Engineer: The surface this nanobody covers on a bacterial HMA domain-containing protein runs from one side of a helix across the neighboring strands.

The target sequence is: MVTRVYTVPDVSCQHCVRAITEELRKIAGVQAVEVDLTSKTVRVVTEDGVPEELVRRGIEAAGYSIAA

The starting binder is: EVQLVESGGGVVQPGRSLRLSCAASGFSIRFKLMHWVRQAPGKGLEWIGNIDLDGSTNYNPSLKSLVTISRDDSTNTLYLQMNSLRAEDTAIYYCARSWSNFNGDLDDFDSWGKGTLVTVSS

Predicted starting complex, target first:
């Protein structure tokens, strides 16, 4: 299991939480997602073989930008 | 096979403390969001609190002074410590697992235990 944390400044509401979680749910090997509206972070747990780029693309596909 | 089994319920006197356990199998609790939920007789489900992926705990504001949630990763067990119990704390207590953070919609829980009954009575 691998945990990755992304800063996503544009998350602001439960719609954002739902949109991101629905996109990430489509990725095989994603095990849990936590979106924190206070810290503006998305924490993602995956199996070891899941490419980080696939996770990043999922967040972007939901309509949100990832900060560096 | 994912299973959640609560234990530690029973009859306790008002003002006493009680610790409930939730033994998890089929997954590692450190990699999931874990919650406690209760249902008093004739009432709907009430969220008690959770422990998040980063280990942070969050509580229902009305219960925050009563409860503490913890987990033991080595035994794969979630705990609910309840203090200063009152008659209104009589309920079936459930542990639950979610794939994502709780948003007020209990339908997002993907696994539930069978519950353990706590009766607070003199």
């Amino acid at each position: 299991m691998v945990t990755r944390v992304y800063t996503v400044p544009d998350v602001s509401c439960q719609h954002c939480v739902r949109a991101i979680t629905e996109e990430l749910r489509k990725i095989a090997g994603v095990q849990a997602v936590e979106v924190d509206l206070t810290s503006k972070t998305v924490r993602v747990v995956t199996e070891d073989g899941v490419p980080e780029e696939l996770v990043r693309r999922g967040i972007e596909a939901a309509g949100y930008s990832i900060a560096a | 096979e994912v299973q959640l089994v609560e234990s530690g319920g029973g009859v306790v006197q008002p003002g006493r403390s009680l610790r409930l356990s939730c033994a998890a199998s089929g997954f590692s609790i450190r990699f999931k969001l874990m919650h406690w939920v209760r249902q008093a007789p004739g009432k709907g489900l009430e969220w008690i609190g959770n422990i998040d992926l980063d280990g942070s705990t969050n509580y229902n504001p009305s219960l925050k002074s009563l409860v503490t949630i913890s987990r033991d990763d080595s035994t794969n067990t979630l705990y609910l410590q309840m203090n200063s119990l009152r008659a209104e704390d009589t309920a079936i207590y459930y542990c639950a697992r979610s794939w994502s953070n709780f948003n007020g919609d209990l339908d997002d829980f993907d696994s539930w235990g069978k519950g353990t009954l706590v009766t607070v009575s003199s």

How do they meet?

Analyst: None of these binders has been made or assayed, so structures and binding effects alike are predictions. Numbering is sequential along each chain, with no antibody scheme.

In the binder's CDR3, Trp99 lies between helix and strand, and both it and Asn101 form backbone hydrogen bonds with target Val33. CDR1 contributes Phe31 and Lys32. CDR2 rests Leu53 on the strands and brings Asp52 and Asp54 near the target's Glu34, which is also negative.

Engineer: What does L53V do in CDR2?

Analyst: It ranks worse than the start. Leu53 lies against target Ala32, Glu34, Arg43 and Val45, and its backbone hydrogen-bonds to Glu34. The variant has no reliable predicted placement, but valine may be too short to span that patch.

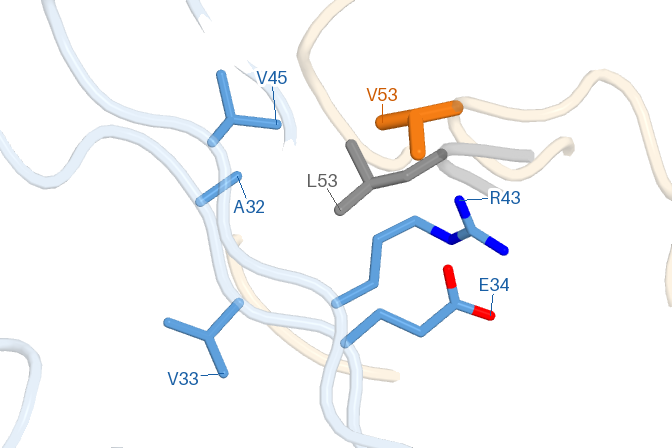
L53V is overlaid on the earlier pose near target Ala32, Glu34, Arg43 and Val45, with the old side chain gray, the new one orange and target residues blue. In every panel, a dashed line is a polar contact in that particular model; only those that persist from model to model count as bonds in the text.

Engineer: And a larger side chain there, L53Y?

Analyst: The calculation disfavors that too. Leucine's packing on the strands gives way to an uncertain binding mode. Perhaps a rigid ring fits this spot poorly, so extra bulk is no substitute for shape.

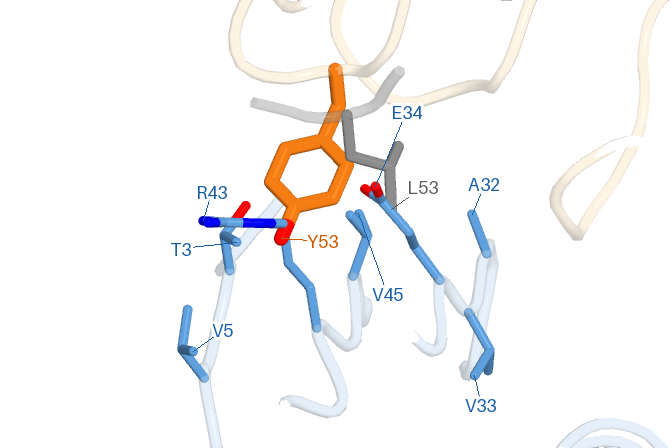
L53Y is shown on the earlier pose, with target Thr3, Val5, Glu34 and Arg43.

Engineer: What about W99F in CDR3?

Analyst: It ranks far better and becomes the current lead. Phe99 keeps tryptophan's contacts with target Thr21, Arg25, Val30, Gln31 and Val33, including the backbone pairing with Val33. It trades Leu24 for Ala32 and gives up a hydrogen bond to the Gln31 backbone. The smaller ring presumably seats well enough to outweigh that loss.

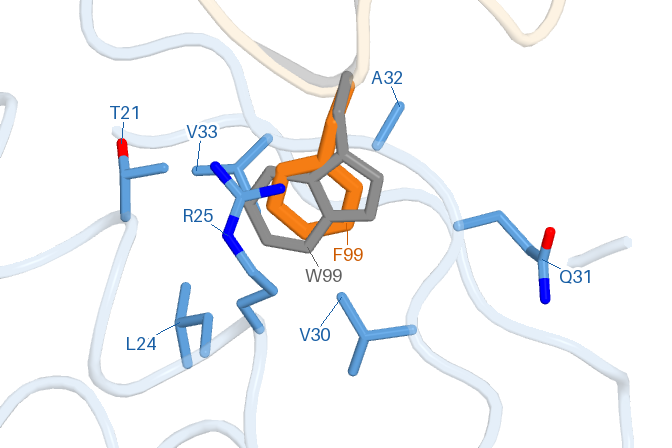
W99F appears among target Thr21, Leu24, Arg25 and Val30 through Val33.

Engineer: How does F99H compare with that lead?

Analyst: It ranks far worse. Phe99 bridges helix and strand, whereas the histidine variant cannot be placed with confidence. A smaller, polar ring is probably a poor partner for the target's valines.

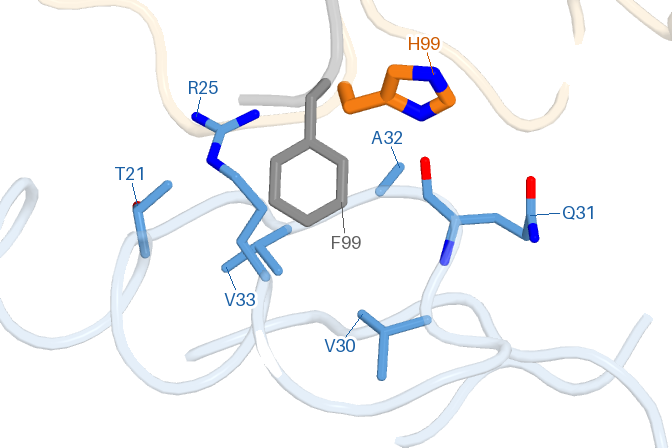
F99H is laid onto the earlier pose beside target Thr21, Arg25, Val30 and Val33.

Engineer: And the same exchange in CDR1, F31H?

Analyst: The ranking is about level, so Phe31 stays. Either ring rests on target Met1 and Val45. This site seems to accept more polarity than binder position 99, provided a flat face remains.

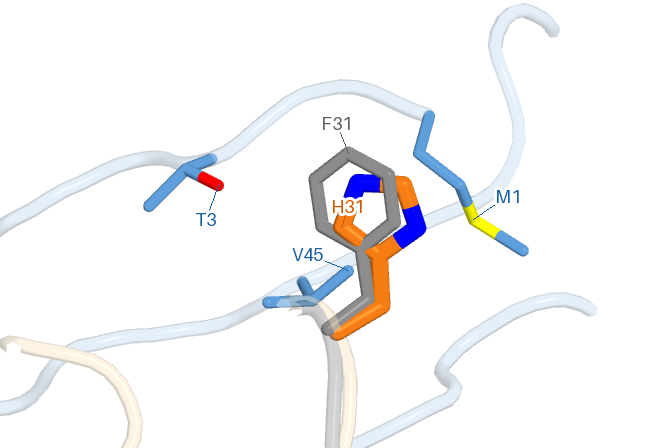
F31H is drawn with target Met1, Thr3 and Val45.

Engineer: What happens with F102L in CDR3?

Analyst: This mutation is favored, making W99F+F102L the current lead. Phe102 has no consistent contact with the target, while Leu102 meets Val17, Arg18 and Thr21 on its helix. Binder Asp108 also gains a salt bridge to target Arg25, which suggests that leucine lets the loop settle against the helix.

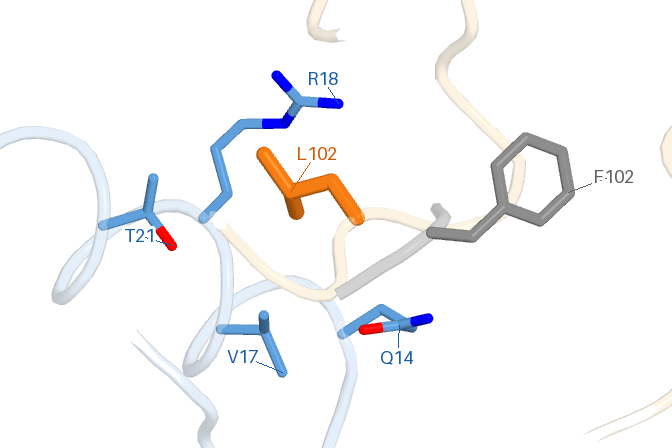
F102L is shown beside target Gln14, Val17, Arg18 and Thr21.

Engineer: Back in CDR2, how does L53N fare?

Analyst: It is strongly disfavored. In the current lead, Leu53 covers target Ala32 through Glu34, plus Arg43 and Val45; the variant's contacts are uncertain. Asparagine is close to leucine in size, so the likely cost is putting a polar amide against nonpolar atoms.

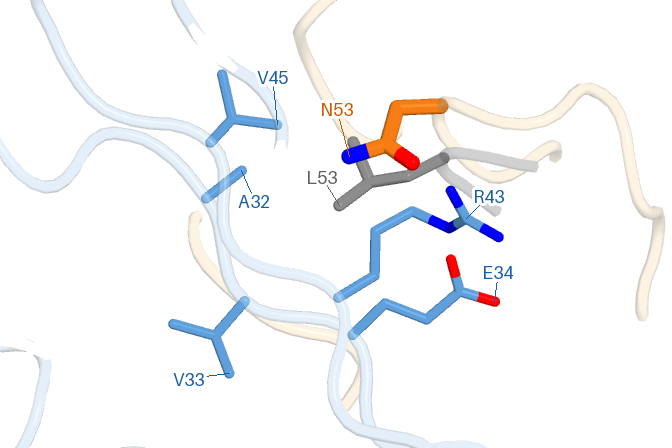
L53N appears with target Ala32 through Glu34, Arg43 and Val45.

Engineer: What does F99V do?

Analyst: That variant ranks far worse, and no dependable arrangement emerges for it. Valine is hydrophobic, but it probably cannot reach from target Val33 across to Thr21 and Arg25 as the phenyl ring does.

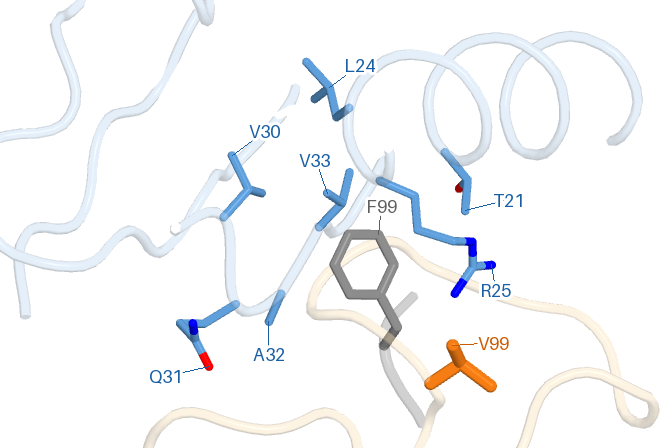
F99V is overlaid on the earlier pose among target Thr21, Leu24, Arg25 and Val33.

Engineer: And L33Y in the binder's CDR1?

Analyst: The calculation heavily disfavors it. Binder Leu33 only grazes target Ala32 and Val33, yet with tyrosine the complex becomes uncertain. Light contact need not mean spare room, and the larger ring may crowd the target or nearby binder loops.

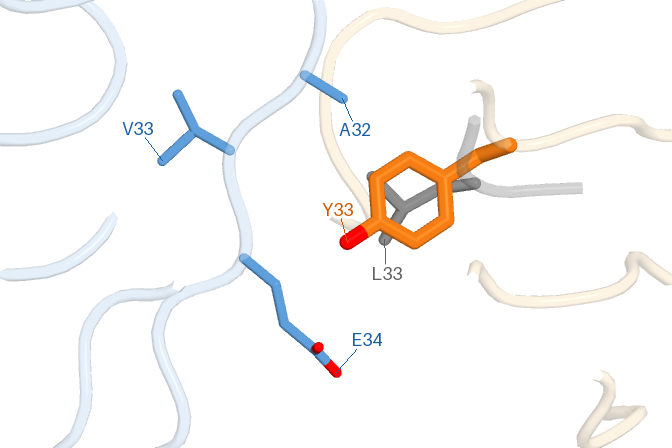
L33Y is drawn next to target Ala32, Val33 and Glu34.

Engineer: How about F31V?

Analyst: It ranks worse. Val31 still touches target Val45 but loses the contact Phe31 makes with Met1. Since histidine keeps both and holds its rank, the reach of a ring appears useful here.

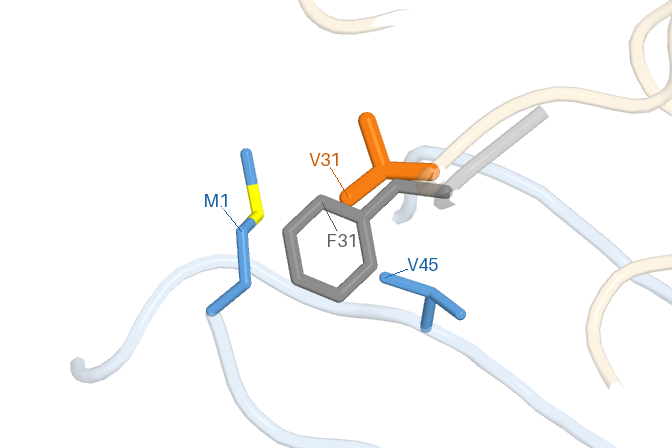
F31V is shown with target Met1 and Val45.

Engineer: What about its neighbor, with K32H?

Analyst: That ranks far worse. Lys32 hydrogen-bonds to the backbone of target Gln31, while His32 finds no lasting partner. Elsewhere, binder Leu53 loses its backbone bond to target Glu34, binder Leu102 leaves target Thr21, and binder Asp54 is no longer near target Asp36. Lysine's long, flexible donor may help position the whole binder.

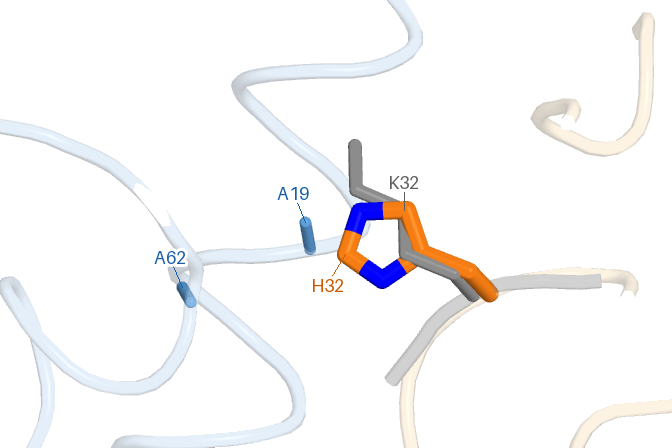
K32H is shown with the old binder laid onto the new pose, alongside target Ala19 and Ala62.

Engineer: Where does F99Q land?

Analyst: It is disfavored by a wide margin. The packing of Phe99 between helix and strand has no trustworthy counterpart in this variant. Glutamine has length, but its flexible, polar side chain likely cannot replace a broad nonpolar face.

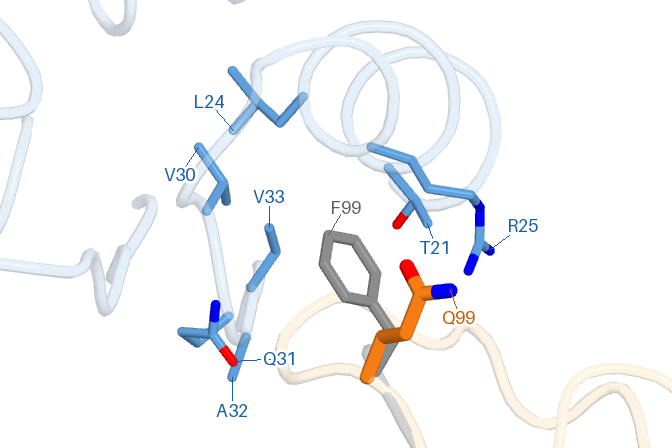
F99Q is placed on the earlier pose near target Thr21, Arg25, Val30 and Val33.

Engineer: And N101D, further along CDR3?

Analyst: It ranks far worse. Asn101 lies against target Glu34 and Val35 and hydrogen-bonds to the Val35 backbone. The variant's geometry is unresolved, but aspartate lacks the amide donor and would bring negative charge near Glu34. Either could account for the drop.

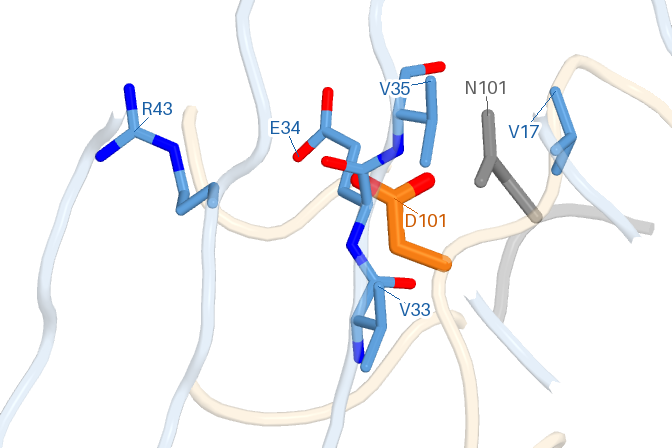
N101D is overlaid on the earlier pose with target Val17, Glu34, Val35 and Arg43.

Engineer: What comes of F31K?

Analyst: The calculation strongly disfavors it. The Phe31 ring covers target Met1 and Val45, while the lysine version has no convincing docked position. A charged, flexible chain plausibly suits this greasy patch poorly.

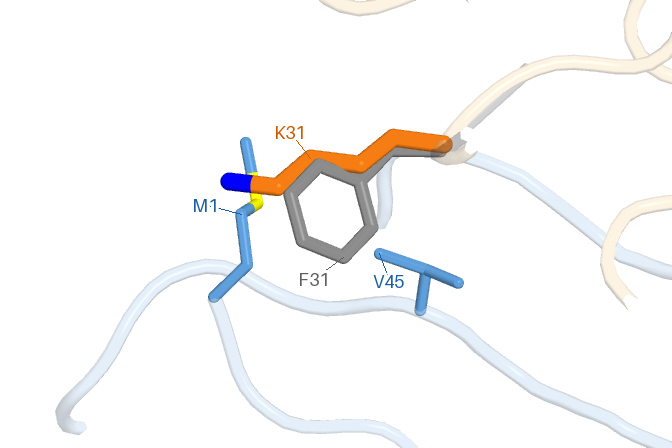
F31K is laid onto the earlier pose beside target Met1 and Val45.

Engineer: What if the ring at 99 gains a hydroxyl, F99Y?

Analyst: It ranks far worse. Tyr99 keeps phenylalanine's contacts and adds hydrogen bonds to the backbone of target Leu24 and Arg25, while binder Leu102 loses touch with target Thr21. These contacts do not explain so large a fall. Burying the hydroxyl may cost more than its bonds return.

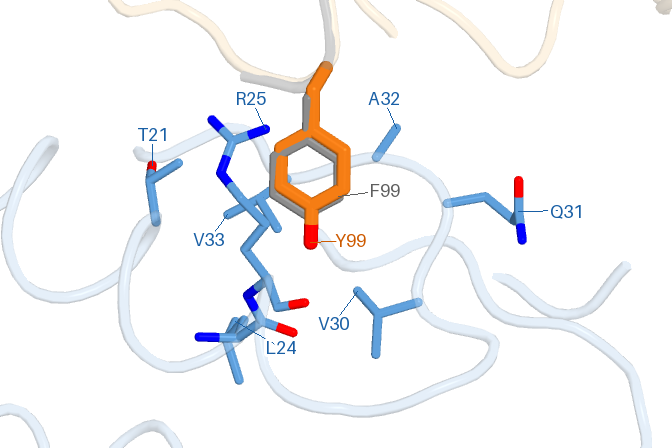
F99Y appears among target Thr21, Leu24, Arg25 and Val30 through Val33.

Engineer: How does L53H do?

Analyst: It is sharply disfavored. Leucine's contacts across the strands are replaced by a poorly defined complex. Taken with valine, tyrosine and asparagine, histidine suggests that this site needs both the shape and the nonpolar character of leucine.

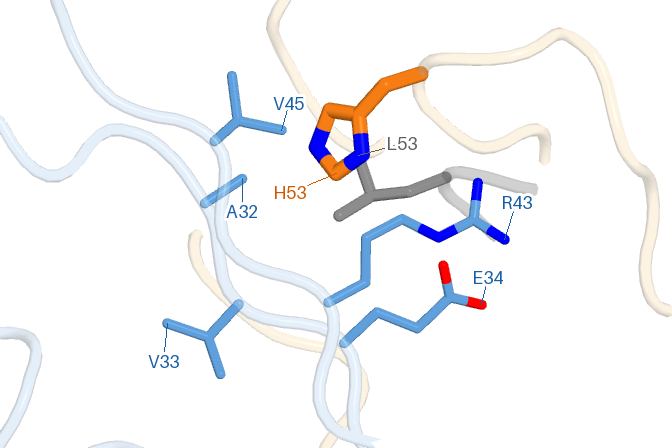
L53H is drawn with target Ala32 through Glu34, Arg43 and Val45.

Engineer: And D52G, beside it in CDR2?

Analyst: It ranks better and joins the current lead. Asp52 presses against the like-charged target Glu34, which Gly52 only brushes. Binder Leu33 now packs against Glu34, although binder Leu102 loses target Thr21. Relief of charge repulsion is a likely reason, and the freed space may also help.

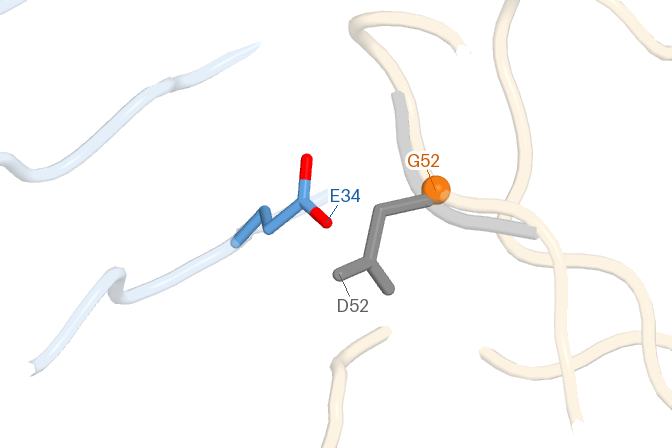
D52G is shown next to target Glu34.

Engineer: Which design ranks best overall?

Analyst: W99F+F102L+D52G, which ranks far better than the start and has a confidently predicted interface.

Its sequence is: EVQLVESGGGVVQPGRSLRLSCAASGFSIRFKLMHWVRQAPGKGLEWIGNIGLDGSTNYNPSLKSLVTISRDDSTNTLYLQMNSLRAEDTAIYYCARSFSNLNGDLDDFDSWGKGTLVTVSS

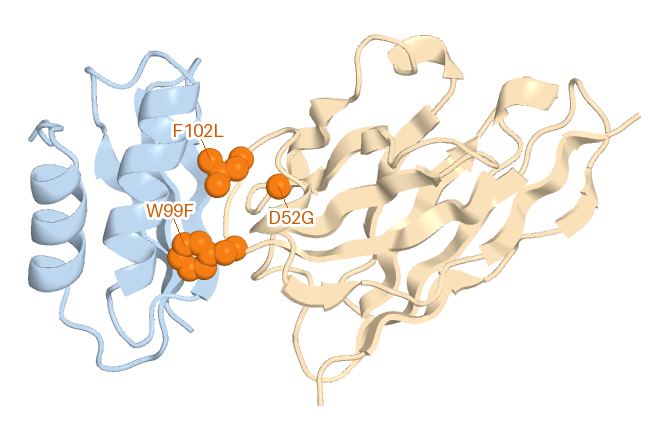
The whole final complex shows the target in pale blue and the binder in pale orange, with orange spheres for the side chains that differ from the start.

Engineer: What does this target want from a binder?

Analyst: The predictions favor closely fitted nonpolar side chains. Binder position 99 prefers phenylalanine between the target's helix and strand, with its backbone paired to target Val33. Leucine suits position 53 on the strands and position 102 against target Val17 and Arg18. Position 31 takes a ring, phenylalanine or histidine, over target Met1 and Val45.

Around these, the calculation favors keeping binder Lys32 and Asn101, which bond to the target backbone at Gln31 and Val35. In the final model, binder Ser100 also hydrogen-bonds to target Thr21, and binder Asp105 and Asp108 form salt bridges with target Arg18 and Arg25, though no variant tests those positions directly.

The predictions argue against an acid at binder position 52 or 101, near target Glu34, and against tyrosine's bulk at binder position 33. They also disfavor anything tried at 53 or 99 that is larger, smaller or more polar than leucine and phenylalanine respectively, even when it offers extra hydrogen bonds.